# Antibody Fv variants against a rhodanese-related sulfurtransferase

The target is a rhodanese-related sulfurtransferase from Thermoactinomycetaceae.

Target sequence: MSEQGGIHRISAHSFAEKYSRGKLENALLLDVREPREWEVYHLDGTTLIPLHILPGMLDHLDPEQPVYVFCAHGIRSLQAVQWLYECGYRQVFHVDGGLAEVMLYLEGRGGRGEI

Starting Fv, numbered sequentially along VH and VL: VH: QVQLVQSGAEVKKPGASVKVSCKASGYTSTKRIVNWMRQAPGQGLEWMGWIAILSDKATYADKFQGRVTFTLDTSISTAYMELSRLRSDDTAVYYCARIAARDGGSFISYWGQGTLVTVSS VL: DVVMTQSPLSLPVTLGQPASISCRSSQSPLDEYDEIYVHWYLQKPGQSPQLLIYLNSNRASGVPDRFSGSGSGTDFTLKISRVEAEDVGVYYCMQLTLYSLTFGQGTKLEIK

Backbone model:
Amino acid sequence: MSEQGGIHRISAHSFAEKYSRGKLENALLLDVREPREWEVYHLDGTTLIPLHILPGMLDHLDPEQPVYVFCAHGIRSLQAVQWLYECGYRQVFHVDGGLAEVMLYLEGRGGRGEI
Amino acid sequence: QVQLVQSGAEVKKPGASVKVSCKASGYTSTKRIVNWMRQAPGQGLEWMGWIAILSDKATYADKFQGRVTFTLDTSISTAYMELSRLRSDDTAVYYCARIAARDGGSFISYWGQGTLVTVSS
Amino acid sequence: DVVMTQSPLSLPVTLGQPASISCRSSQSPLDEYDEIYVHWYLQKPGQSPQLLIYLNSNRASGVPDRFSGSGSGTDFTLKISRVEAEDVGVYYCMQLTLYSLTFGQGTKLEIK
């Protein structure tokens, strides 16, 4: 793991695998898109906090809990991850490729399994 | 309920420094941001920057970069703002403030009572 | 840097009449998903500012329903449907981003 910057990354494929298998139950799944995007679709069990609202919402983020951060394509979410790291959050993971890529893997697998 | 209590009014000469304190009560979270603003007499509010409590890392507004320093003493829940090389146009009421959501998604803003700093020639 | 421009800067109002304050952000949305969020504060005489409206249109706890916020893009409005004596003070719009917080110049509301 690279220590420069301190930012953790996960591929959209690896995230989709963990999500579909229920391996992310102890993590916060943070969607930094806008409500208009959320209304079109979103993953169950995720929390919506638009990027520029994030400074006012830190009470909802536990520094001891892993946080997986994503947006549509991975650009806005990288800003959020970098900012959260600057604020002292160390278990912050960027989902590379965003929800667009995650959904491709989830749809290709026949959707999310129910446990 | 969170309350922010600031240090008392100060009178300073040009070229001096001032350090304003902001003590939080009723608050135990270390994950929030403390903002610093000022308001010159008869003027609007001006943001000076903020500091993240968890990391002790500050962001300063461009106008104040190089003259202002934000620090923390988390053992007594207190934030500090120090402004150096004071000029007469630094005369203002200085505020600390926190912007936070609470349970249920409500947005609550907490401001200190303000600290008058007078820089007199 | 973002600049928030308020209009009017002085607003004398007769009791019981409506009031409206405009605020514009100098930030241009760069794409269809780039939202600008504005908050409104009231600073009553001798007091610290207090939050009225957050995220463009949501009333803060305890704020009467005669206050409403609206707007999108770069243009935002605070309305008071019927001004009361307790509404006197200076109103500020404010924009918060990841790295900055910017206030408008303020609008002083007075009873004439």

All structures and effects described here are computed, not measured in the laboratory.

## Step 1: VL L96→N

In CDR-L3, VL L96 rests against target P55. What happens with the similarly sized but polar asparagine?

Prediction: Affinity decreases sharply, and no reliable binding pose emerges. The proline ring probably needs a nonpolar partner.

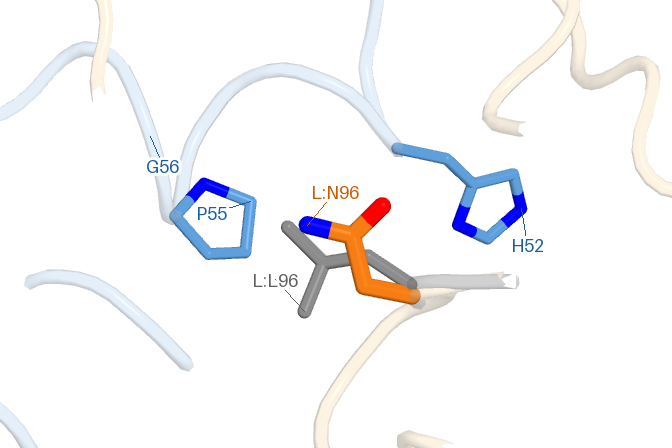
VL L96→N on the earlier pose, with the old side chain gray, the new one orange, and target H52, P55 and G56 blue. Here and below, any dashes link polar atoms that lie close in one sampled model; the text goes by what most predictions agree on, which may be fewer bonds.

## Step 2: VL T97→H

Next door, VL T97 only grazes target H52 and P55. How does a larger histidine fare?

Prediction: The change greatly destabilizes the complex. Histidine merely brushes target H52. Some contacts form elsewhere, but hydrogen bonds from VH K31 to target D59 and VH A101 to target G56 disappear, suggesting that the ring unsettles the wider fit.

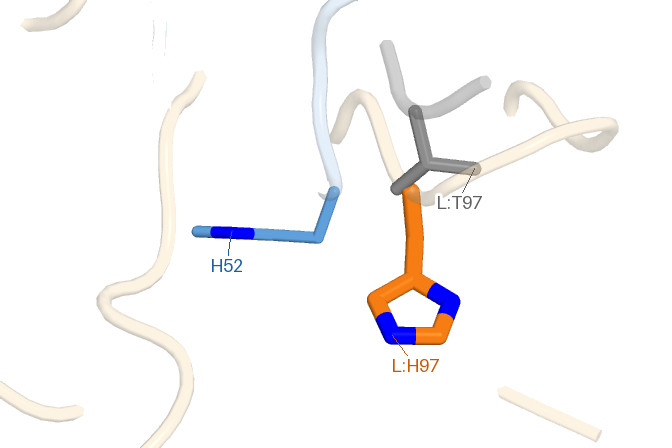
VL T97→H near target H52, with the old binder laid onto the new pose.

## Step 3: VH F107→Y

VH F107, in CDR-H3, lies against target G56. Does adding a hydroxyl matter?

Prediction: Binding is essentially unchanged, and phenylalanine stays. Tyrosine makes the same contact, so the shared ring seems to be what counts.

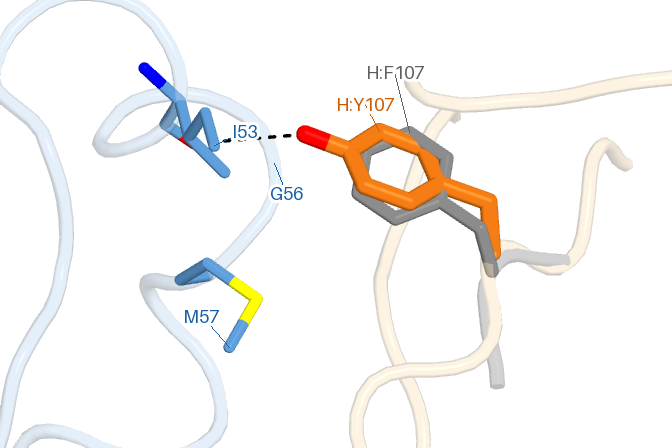
VH F107→Y beside target I53, G56 and M57.

## Step 4: VH I99→F

In the same loop, VH I99 skims target P55 and G56. What does an aromatic ring do here?

Prediction: Affinity stays about level, and the change is set aside. Phenylalanine touches both residues just as lightly, so its bulk apparently adds no useful packing.

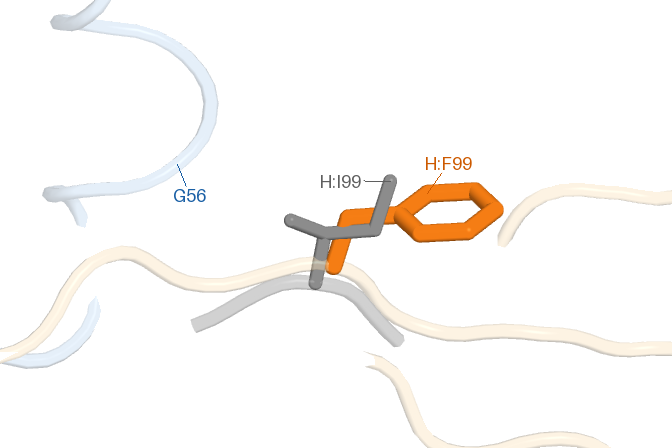
VH I99→F near target G56.

## Step 5: VH K31→F

VH K31, in CDR-H1, contacts target L58, D59 and P63 and hydrogen-bonds to the target backbone at D59 and L61. What if it becomes phenylalanine?

Prediction: The variant binds about as tightly, so lysine stays. The ring only grazes target D59. Neighboring VH R32 trades its salt bridge with target D59 for contacts with target L58 and Y89, which may offset the losses.

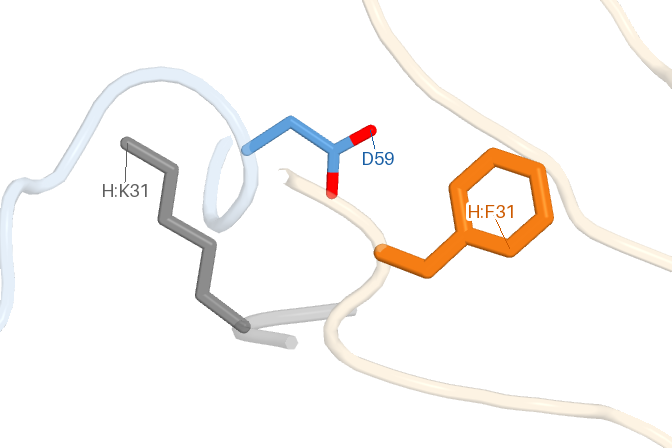
VH K31→F near target D59, with the old binder laid onto the new pose.

## Step 6: VL L98→M

VL L98, in CDR-L3, nestles among target L51, P55, Q79 and W83, and its backbone hydrogen-bonds to that tryptophan. How does unbranched methionine compare?

Prediction: Binding is reduced. Methionine keeps most contacts but loses target Q79, while VL D34 comes close to the like-charged target E34. A flexible chain may fill this site less snugly.

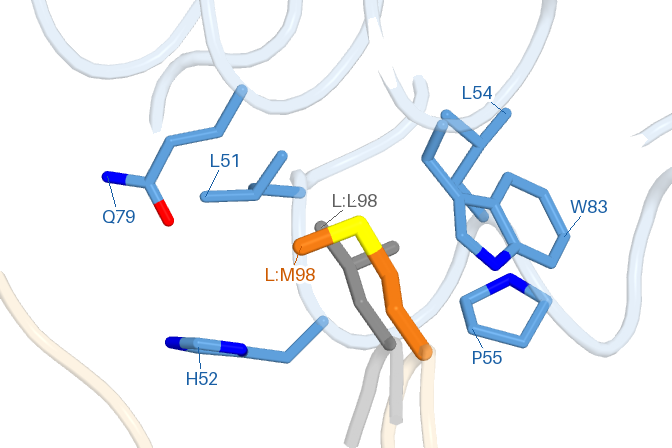
VL L98→M among target L51, P55, Q79 and W83.

## Step 7: VL L98→N

What if the same leucine, among those largely nonpolar neighbors, becomes asparagine?

Prediction: The variant binds far more weakly and cannot be placed with confidence. Burying an amide here probably costs hydrogen bonds to water that the site cannot replace.

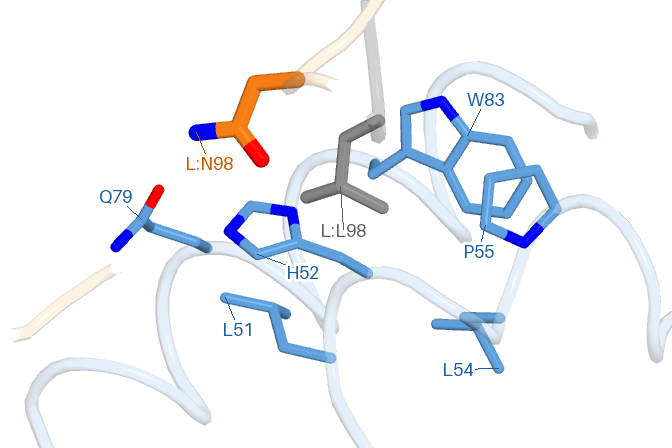
VL L98→N on the earlier pose, among target L51, P55, Q79 and W83.

## Step 8: VL L98→I

Isoleucine moves the branch of that leucine closer to the backbone. How does the patch around target L51 and W83 respond?

Prediction: Affinity increases, and this becomes the working design. Isoleucine keeps leucine's contacts and adds packing and a backbone hydrogen bond with target H52. VH W50 also reaches target W83, although VL Y99 lets go of target W83 and E86. The branching likely seats the loop better.

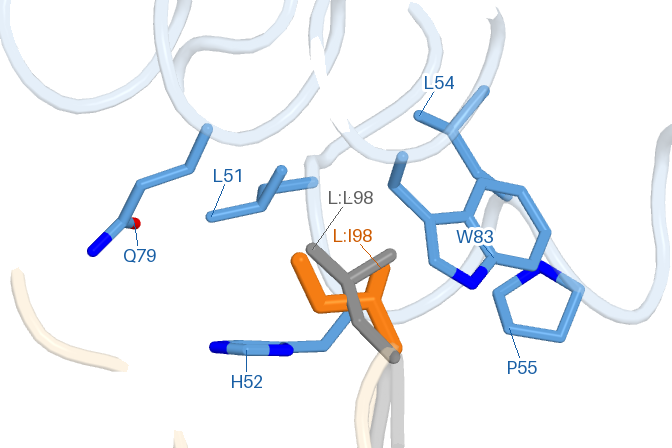
VL L98→I among target L51, H52, P55, Q79 and W83.

## Step 9: VL D34→S

VL D34, in CDR-L1, makes only glancing contact with target R36. What follows when neutral serine replaces it?

Prediction: The change stabilizes the complex and joins the working design. Serine just brushes target E34, so new contacts hardly explain the gain. Removing a negative charge near that glutamate may ease repulsion.

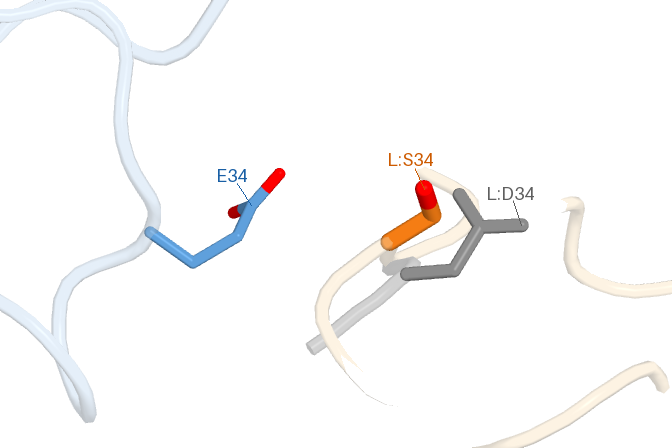
VL D34→S near target E34.

## Step 10: VL E35→H

Adjacent VL E35 presses against target E34 despite their like charges. What does histidine do in its place?

Prediction: Binding is greatly reduced, with no dependable pose. The working design's contacts do not explain this. The glutamate forms a salt bridge with target R36 in the starting model, so its charge may still matter.

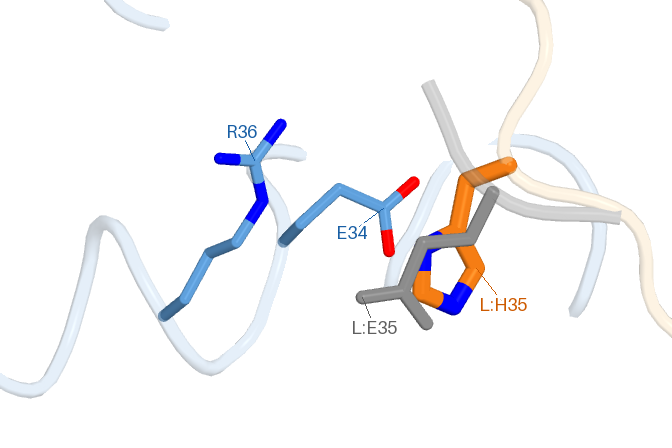
VL E35→H on the earlier pose, beside target E34 and R36.

## Step 11: VH S55→K

VH S55, in CDR-H2, hydrogen-bonds to the backbone of target E86 and touches target C87. How does a positive lysine fare beside that glutamate?

Prediction: Affinity decreases steeply. Lysine lies against target E86 and G88 but forms no salt bridge, and the hydrogen bond is gone. The site appears to need a short hydrogen-bonding side chain.

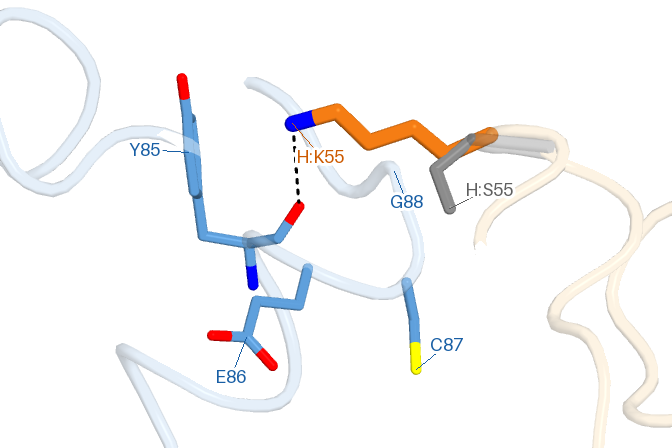
VH S55→K beside target E86, C87 and G88.

## Step 12: VL Y37→S

In CDR-L1, VL Y37 hydrogen-bonds to target E34 and covers target E34, P50 and I53. What happens with serine, a hydroxyl without the ring?

Prediction: The complex is strongly destabilized, and its pose becomes uncertain. Serine is presumably too short to reach the glutamate or cover the nonpolar surface.

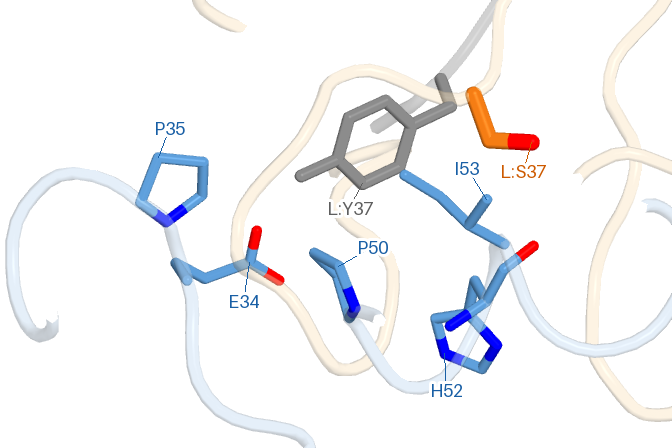
VL Y37→S on the earlier pose, near target E34, P50 and I53.

## Step 13: VH K31→G

In the working design, VH K31 now contacts only target P63. What if its side chain goes altogether?

Prediction: The variant binds more tightly and becomes the working design. The glycine backbone hydrogen-bonds to target D59, while VH R32 gains hydrogen bonds to target Y89 and the backbone of target L61. Glycine may let the loop settle in a way that lysine and phenylalanine do not.

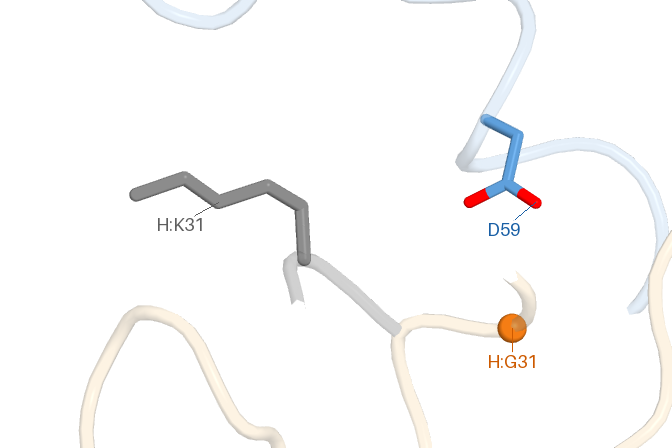
VH K31→G near target D59, with the old binder laid onto the new pose.

## Step 14: VL Y33→G

VL Y33, in CDR-L1, leans on target R76 and hydrogen-bonds to it through its own backbone. What does glycine do in this loop?

Prediction: Binding is much reduced. Glycine holds no lasting contact, and the Fv adopts a different pose. Lost ring packing and added flexibility probably loosen an anchor.

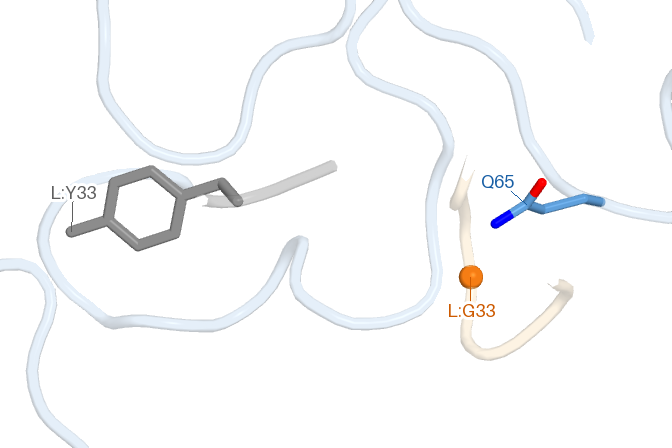
VL Y33→G with target Q65, the old binder laid onto the new pose.

## Step 15: VL I98→M

VL I98 contacts target L51, H52, P55, Q79 and W83. How does methionine compare in this setting?

Prediction: Affinity decreases, so isoleucine stays. Methionine loses both the packing and the backbone hydrogen bond with target H52, again suggesting a preference for a branched hydrophobic side chain.

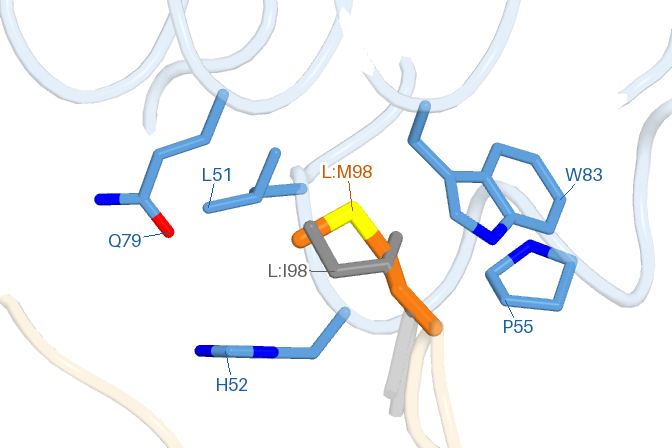
VL I98→M among target L51, H52, P55, Q79 and W83.

## Step 16: VH A100→R

VH A100, in CDR-H3, lightly touches target G56 and D59. What comes of placing arginine near that aspartate?

Prediction: Binding is about unchanged, and alanine stays. Arginine forms a salt bridge with target D59, but the cost of ordering and partly dehydrating it may cancel the benefit.

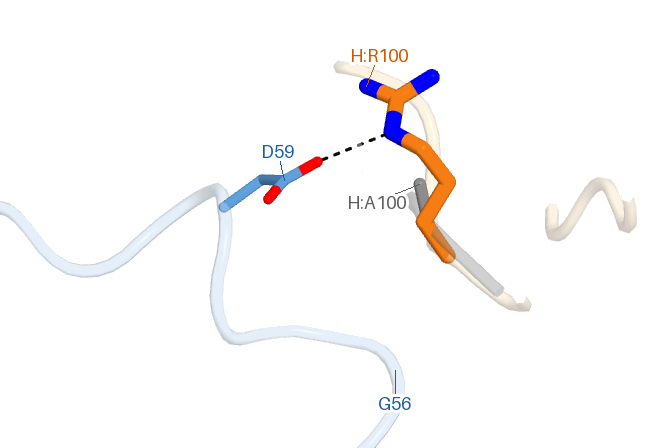
VH A100→R beside target G56 and D59.

## Step 17: VH S55→Y

VH S55 still bonds to the backbone of target E86 and touches target C87. What if tyrosine supplies the hydroxyl?

Prediction: The variant binds far more weakly, with no trustworthy pose. Like lysine, tyrosine is probably too long for this close approach to the backbone.

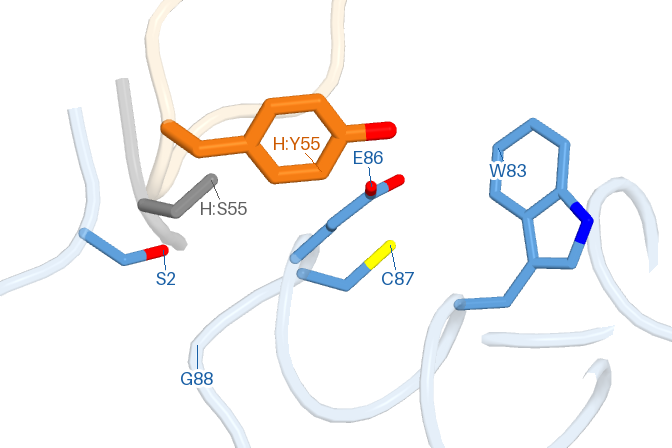
VH S55→Y near target W83, E86, C87 and G88.

## The overall best design

The best of the series combines VL L98→I, VL D34→S and VH K31→G, and is predicted to bind far more tightly than the start.

Final Fv: VH: QVQLVQSGAEVKKPGASVKVSCKASGYTSTGRIVNWMRQAPGQGLEWMGWIAILSDKATYADKFQGRVTFTLDTSISTAYMELSRLRSDDTAVYYCARIAARDGGSFISYWGQGTLVTVSS VL: DVVMTQSPLSLPVTLGQPASISCRSSQSPLDEYSEIYVHWYLQKPGQSPQLLIYLNSNRASGVPDRFSGSGSGTDFTLKISRVEAEDVGVYYCMQLTIYSLTFGQGTKLEIK

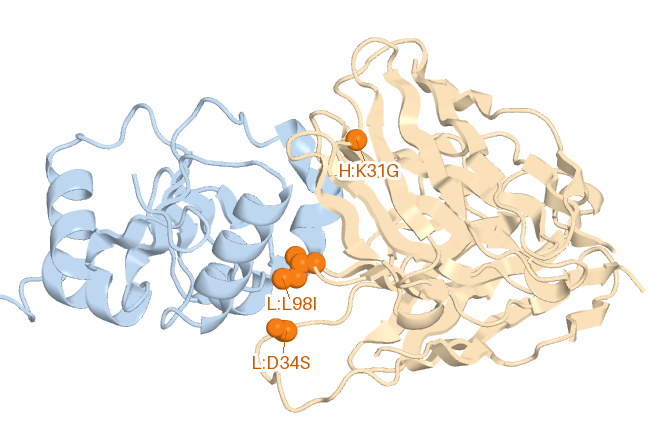
The final complex, with the target pale blue, the binder pale orange and the changed side chains as orange spheres.

## What this target wants from a binder

The predictions favor nonpolar cover for the patch around target L51, P55 and W83, with leucine at VL 96 and isoleucine at VL 98. They also favor tyrosines at VL 33 and VL 37, the first against target R76 and the second against target E34, P50 and I53.

Small residues are preferred at two VH sites. Serine at VH 55 bonds to the backbone of target E86, and glycine at VH 31 appears to help VH R32 engage target L61 and Y89. Charge preferences are local: neutral serine beats aspartate at VL 34, yet glutamate beats histidine at VL 35.

The models argue against asparagine on the nonpolar patch, methionine at VL 98, bulk at VH 55 or VL 97, and stripping the rings from CDR-L1. Larger side chains at VH 99, 100 and 107 bring no clear predicted gain, even when a salt bridge forms.